Client: This site mixes exposed hydrophobic and aromatic side chains with acidic ones, so a binder has to cover greasy patches while accommodating charge. The target is an Immunity protein 63 domain-containing protein from Moraxella.

Target sequence: MVLYSLGIQLLHIEQIFKMKAEIKEILETENFGYLKDYYPENPNDFCINISMEIGIFGQEGTDYFYTSICSFDYLNQLKGQQKTFHQRELIIMEKYDYQAIMAHLNRIVTMYDENDWHTLANQLNKYFLWEFDDYRP

My starting minibinder, 72 residues long: MEIDLTKLLGNRPKLQAFRRAFRMVDREIKAELKEMGFSEEEVKEIKKEIMKPIYQKYYPKFLEYLRRELEQ

Structure prediction before any mutation:
């Protein structure tokens, strides 16, 4: 009984120290406005860049994370301008839909629970571009 | 000074210059509000109410930061 109780206590302690990410602010960088207030002139042919402030749930402080969001039609217009295209932090959708974008972003942000922020931010960096992953020579 | 803000997608140097310039301005705005004595929560509320006028005031500074980032 003592070994089971100690094992249960250690599991609870580990769960208490795992942290969750939370999106605290989302801006679009075209008009310097909130993403919720943005709507493209053509919802079937658009490209926006967003800046997210993501931090630990229940704590102050954020790091910047970035992604581009574009339509298939927009991306198709780029073919023939260059032989290759490379951008990791890219979300592609057929038609602009704020609710679908937010659902997708929140699904990524809630995918991981980690023991420290640096580890959590590196997981998010697989999908977004973390401001501290952007090194320059 | 004219800066071409088109065709960011897939252009990593230009896109990162844009992102860094925006971050610098956003941080400066928040820092100025905190220097005036506002809390973190109050800064968020102020931005919700008057974001456009604040960021429009900073647009010349955004362009200057963007120019510097593009020249690096």
């Amino acid at each position: 009984m003592v070994l089971y109780s100690l094992g249960i206590q250690l599991l609870h302690i580990e769960q208490i120290f795992k942290m969750k990410a939370e999106i605290k602010e989302i801006l679009e960088t075209e008009n310097f406005g909130y993403l919720k207030d943005y709507y493209p002139e053509n919802p079937n042919d658009f490209c926006i860049n967003i800046s997210m402030e993501i931090g630990i749930f229940g704590q102050e402080g954020t790091d910047y994370f970035y992604t581009s969001i574009c339509s298939f039609d927009y991306l198709n217009q780029l073919k023939g301008q260059q032989k290759t295209f490379h951008q990791r932090e890219l979300i592609i959708m057929e038609k602009y839909d704020y609710q679908a974008i937010m659902a997708h972003l929140n699904r990524i942000v809630t995918m991981y629970d980690e023991n420290d922020w640096h580890t959590l931010a590196n997981q998010l960096n697989k999908y977004f571009l973390w401001e501290f992953d952007d090194y320059r020579p | 000074m004219e800066i071409d803000l088109t065709k960011l997608l897939g252009n990593r140097p230009k896109l990162q210059a844009f992102r860094r310039a925006f971050r610098m301005v956003d941080r400066e705005i928040k820092a100025e509000l905190k220097e005036m004595g506002f809390s973190e929560e109050e800064v968020k509320e102020i931005k919700k109410e008057i974001m456009k006028p604040i960021y429009q005031k900073y647009y010349p500074k955004f362009l200057e930061y963007l120019r510097r980032e593009l020249e690096q």

Consultant: Every structure and binding effect here is predicted by computation, not measured. Each round alters the current lead, initially your starting design.

Client: Round one is Q to N at position 16 and D to V at position 26. Q16 hydrogen-bonds to target D134; D26 hydrogen-bonds to target Y64, near acidic E25 and E53. Does this variant bind less well?

Consultant: Yes, less well, by prediction. N16 only grazes the target, and V26 rests on target L27. Losing those hydrogen bonds may outweigh any relief from charge repulsion.

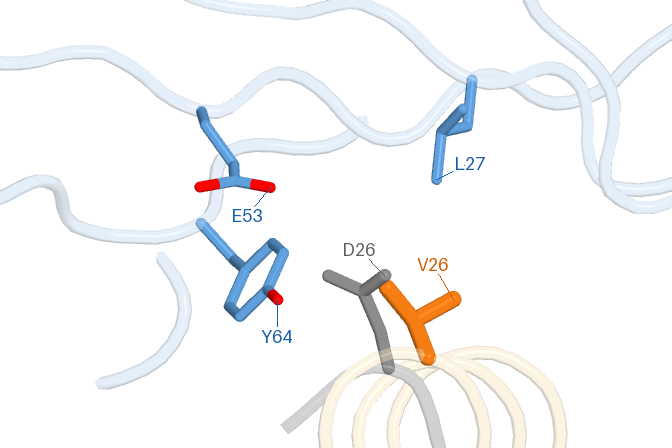
D to V at position 26 near L27, E53 and Y64, with the old side chain gray, the new orange and target residues blue. Each close-up shows one of several predicted models, with close polar atoms joined by dashes; the description keeps to bonds found in a majority of the models.

Client: Do E to H at position 40 and K to M at position 47 bring stronger binding? E40 brushes target E60; K47 salt-bridges target E25.

Consultant: No, predicted binding weakens sharply, and no reliable pose emerges. Methionine cannot keep that salt bridge, though either substitution could be responsible.

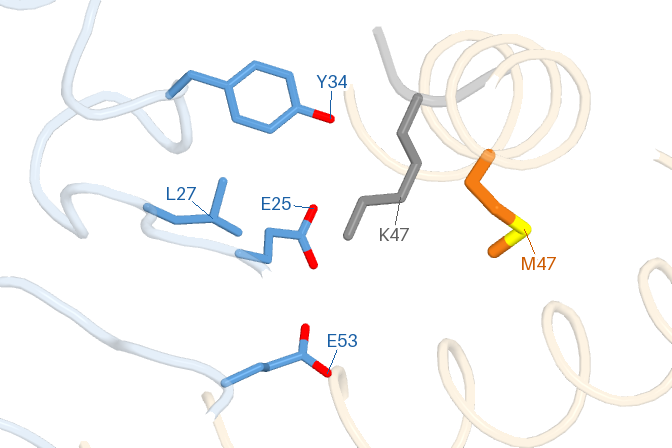
K to M at position 47, overlaid on the earlier pose, near target E25, L27 and Y34.

Client: Next, R to K at position 19 and F to S at position 62. R19 lies against target Y66 and pairs with E89; F62 touches target F32. Stickier?

Consultant: No, less sticky in the prediction, and the pose shifts. K19 keeps only Y66, while S62 makes no lasting contact. Either loss could matter.

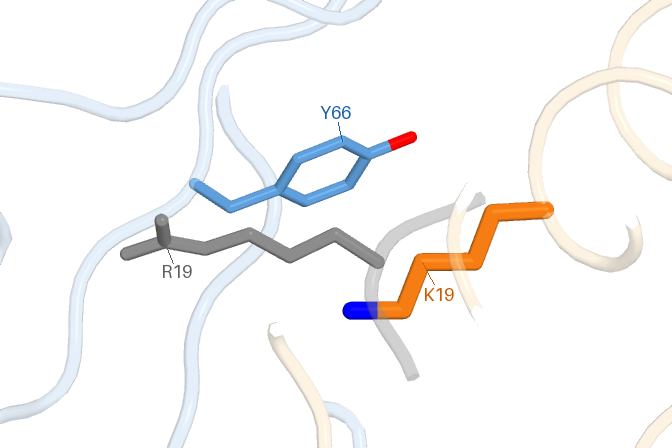
R to K at position 19 by target Y66, with the old binder overlaid on the new pose.

Client: Do L to I at position 9 and E to D at position 40 strengthen or weaken the complex? L9 nestles among target C47, C70, Y74, L78 and F85; E40 is peripheral.

Consultant: Neither, as modelled. I9 retains C47, C70 and F85, apparently enough hydrophobic contact, and D40 stays clear of the target.

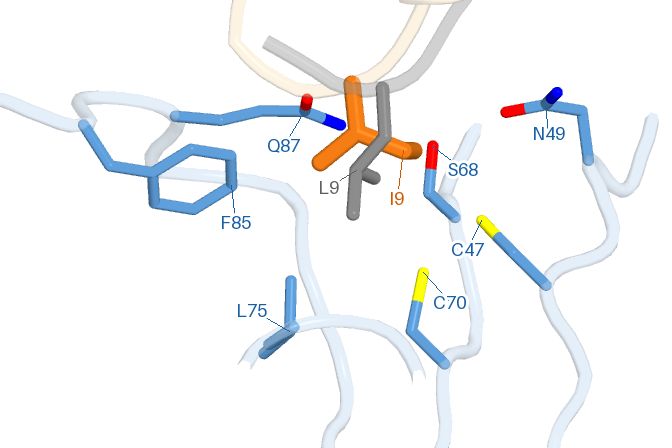
L to I at position 9 near target C47, C70 and F85.

Client: G10's backbone hydrogen-bonds to target Q87, and R20 salt-bridges target D134. True or false: G to E at position 10 with R to Y at position 20 would outperform the current lead.

Consultant: False, it is expected to underperform badly, with no dependable pose. The loop may need glycine's flexibility, or the salt bridge may matter.

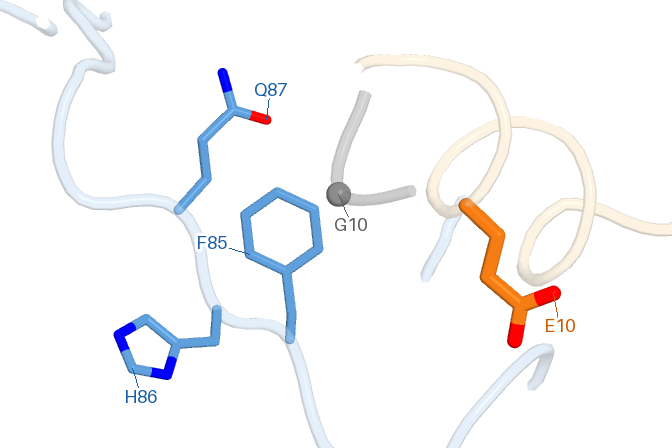
G to E at position 10, overlaid on the earlier pose, near target F85, H86 and Q87.

Client: Take Q to E at position 16 and Y to M at position 55. Q16 bonds to target D134; Y55 contacts target F32. Is binding poorer?

Consultant: No, it is predicted to be just as good. M55 still covers F32. E16 loses the hydrogen bond, which suggests that bond is dispensable and casts suspicion on position 26 in round one.

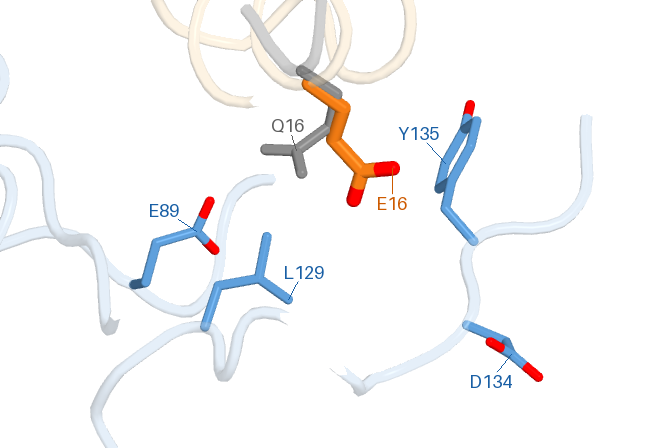
Q to E at position 16 near target L129, D134 and Y135.

Client: Does binding strengthen with E to D at position 40, at the fringe, and M to I at position 51? M51 lies across target L27, G33 and Y34.

Consultant: No, computed binding falls steeply, leaving no credible pose. D40 was tolerated earlier, so I suspect isoleucine, whose branching near the backbone may fit poorly here.

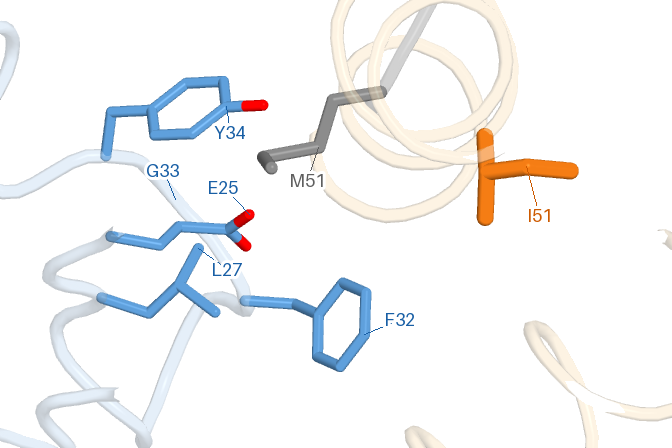
M to I at position 51 near target L27, G33 and Y34.

Client: At those same spots, do E to K at position 40 and M to H at position 51 make it stickier?

Consultant: No, the prediction is about equally sticky. K40 salt-bridges target E60, and H51 meets target F32, G33 and Y34. Methionine seems replaceable, although the new bridge could mask a cost.

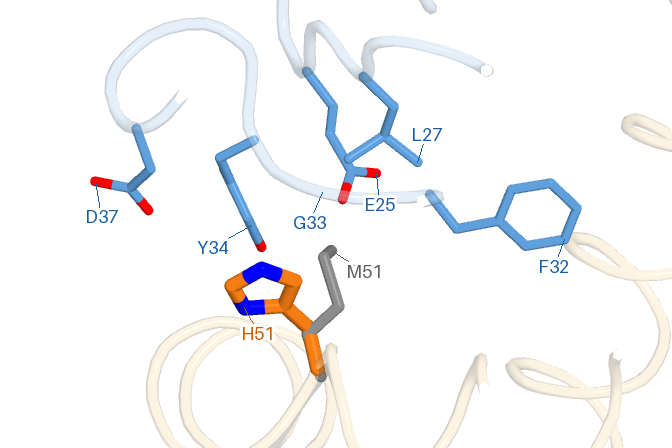
M to H at position 51 near target F32, G33 and Y34.

Client: F18 rests on target T29, and K30 salt-bridges target E25 and E53. Do F to H at position 18 and K to Q at position 30 strengthen or weaken the complex?

Consultant: They weaken the modelled complex and change its pose. Neither new residue holds a contact, so lost packing, lost charge or both may explain it.

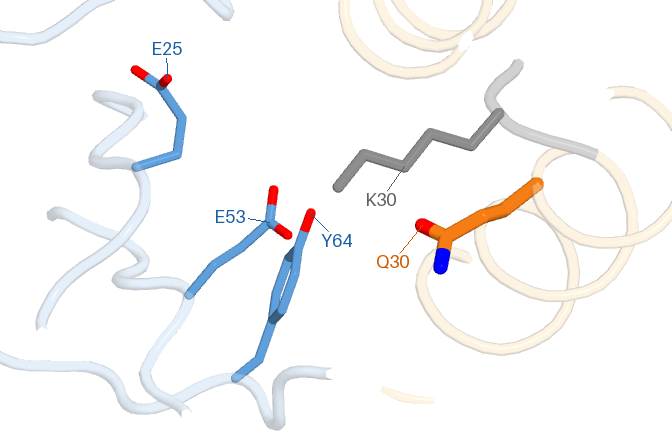
K to Q at position 30 near target E25, E53 and Y64.

Client: F22 sits among target L27, T29, F32 and S51; R27 touches target Y64 and pairs with E131. True or false: F to D at position 22 plus R to N at position 27 would come out ahead.

Consultant: False, it is predicted to fall far behind, without a settled pose. Putting charge in a largely nonpolar patch is the likelier problem, though not isolated here.

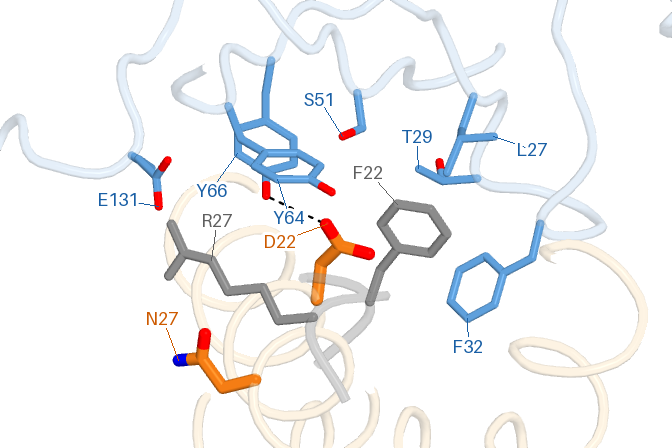
F to D at position 22 and R to N at position 27 near target L27, F32, Y64 and E131.

Client: With R to Q at position 12 and F to L at position 18, does it bind less well? R12 sits near the target's like-charged R88, and F18 on T29.

Consultant: Yes, less well by computation, and in another pose. Neither replacement keeps a steady contact. Leucine may miss the packing that the ring supplies.

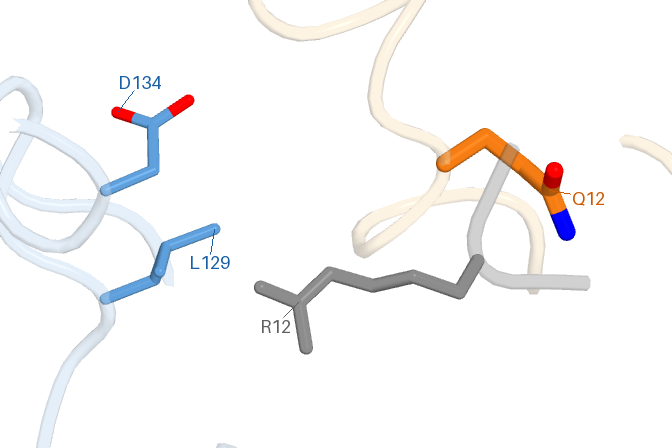
R to Q at position 12 near target L129 and D134.

Client: Do R to M at position 20 and K to I at position 30 give stronger binding? R20 pairs with target D134, K30 with target E25 and E53.

Consultant: No, predicted binding is much weaker, with no trustworthy pose. Both remove positive charge facing acids, a plausible cause.

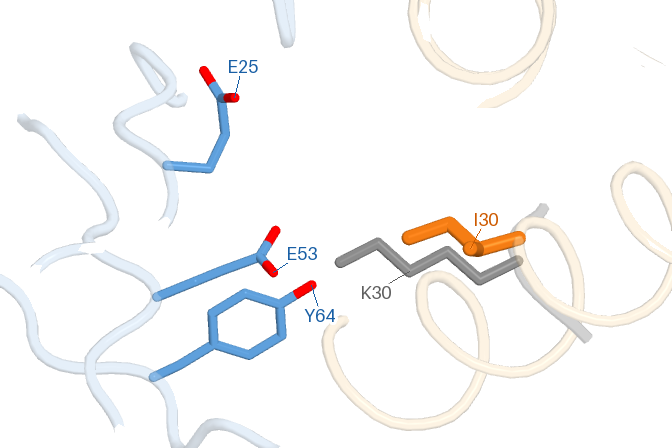
K to I at position 30 near target E25, E53 and Y64.

Client: Now R to Y at position 19 and K to R at position 47. R19 meets target Y66 and E89; K47 pairs with target E25. Stickier?

Consultant: Yes, far stickier in the prediction, and this becomes the current lead. Y19 hydrogen-bonds to target N49 and packs against Y66 and L129. R47 lies along target L27, G33 and Y34, hydrogen-bonding to the F32 backbone. Binder L5 and T6 also gain contacts. Packing combined with hydrogen bonding seems to beat the old salt bridges, but the credit cannot be divided.

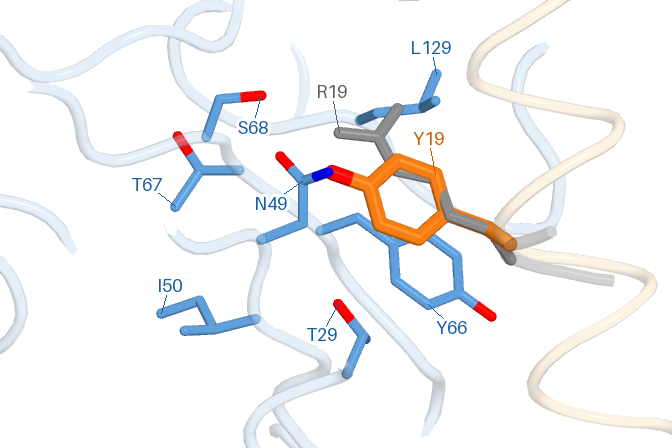
R to Y at position 19 near target N49, Y66 and L129.

Client: In this lead, R27 has no stable partner and K48 touches target Y34. Do R to E at position 27 and K to R at position 48 strengthen or weaken the complex?

Consultant: They strengthen it, as computed, and both carry forward. E27 hydrogen-bonds to target Y64, R48 stays on Y34, and binder R12 gains a salt bridge to target D134. The added polar contacts may account for it.

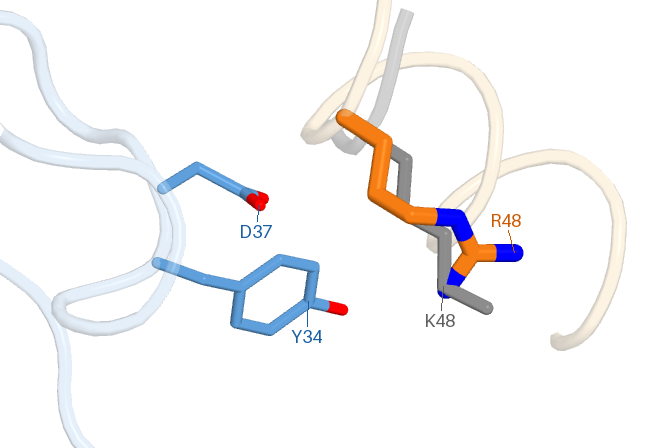
K to R at position 48 near target Y34 and D37.

Client: F18 now touches target T29 and N49, and Y55 target F32. True or false: F to Y at position 18 with Y to F at position 55 would beat the current lead.

Consultant: False, it is predicted to trail. Y18 adds a hydrogen bond to T29, and F55 touches target N31 and F32, so the contacts leave the drop unexplained.

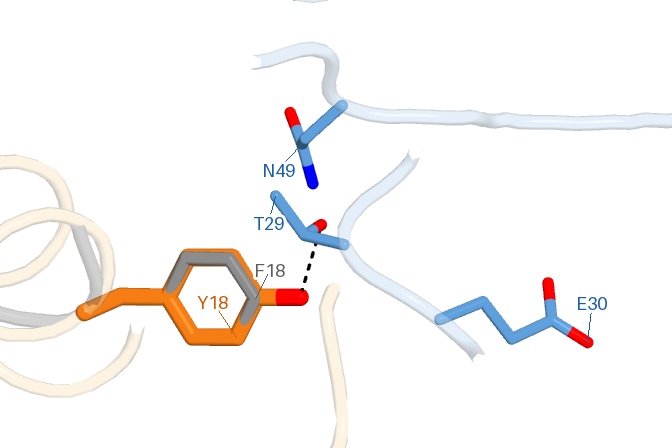
F to Y at position 18 near target T29, E30 and N49.

Client: L5 contacts target C47, and M51 now target F32. Is binding poorer with L to N at position 5 and M to L at position 51?

Consultant: Yes, predicted binding is far poorer. N5 hydrogen-bonds to target N49 and the C47 backbone, and L51 keeps F32, but binder F62 loses F32. Those bonds may not repay burying a polar group, or leucine may disturb nearby packing.

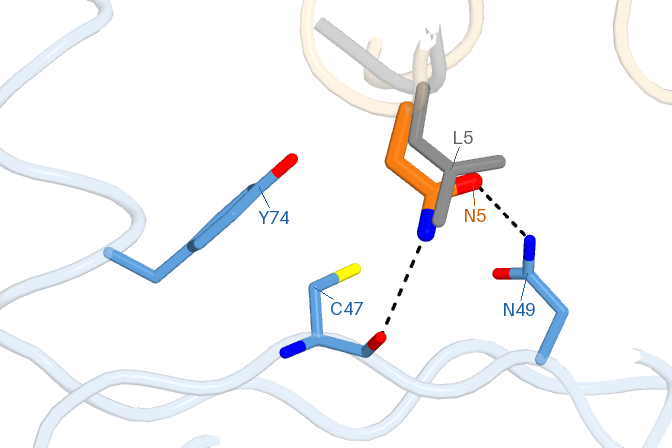
L to N at position 5 near target C47, N49 and Y74.

Client: Which design is best overall?

Consultant: The one carrying Y19, E27, R47 and R48, predicted to bind far better than the start, with a confidently modelled interface: MEIDLTKLLGNRPKLQAFYRAFRMVDEEIKAELKEMGFSEEEVKEIRREIMKPIYQKYYPKFLEYLRRELEQ

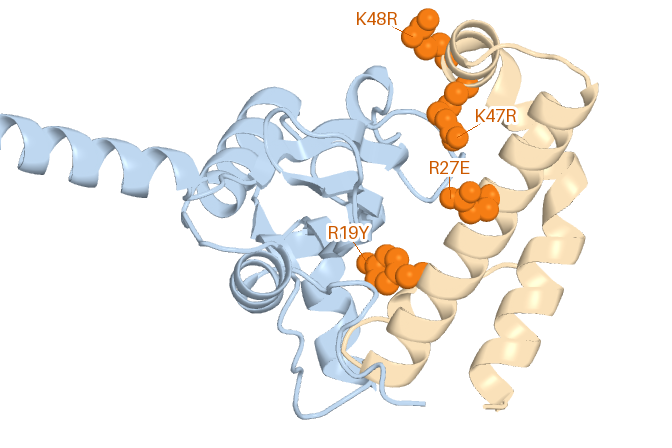
The final complex, with the target pale blue, the binder pale orange and side chains differing from the start as orange spheres.

Client: So what does this target want?

Consultant: The predictions favor hydrophobic binder residues at 5 and 9 near target C47, phenylalanines at 18 and 22 by target T29, and binder M51, Y55 and F62 around target F32. They favor tyrosine at 19 and arginine at 47, which both pack and hydrogen-bond, alongside glutamate at 27 and arginine at 48. Position 40 looks permissive.

They argue against charge at 22, isoleucine or leucine at 51, and replacing the binder's G10, R20 or K30, although R20 and K30 make no steady contact in the final model. Substitutions all came in pairs, so each preference is an inference.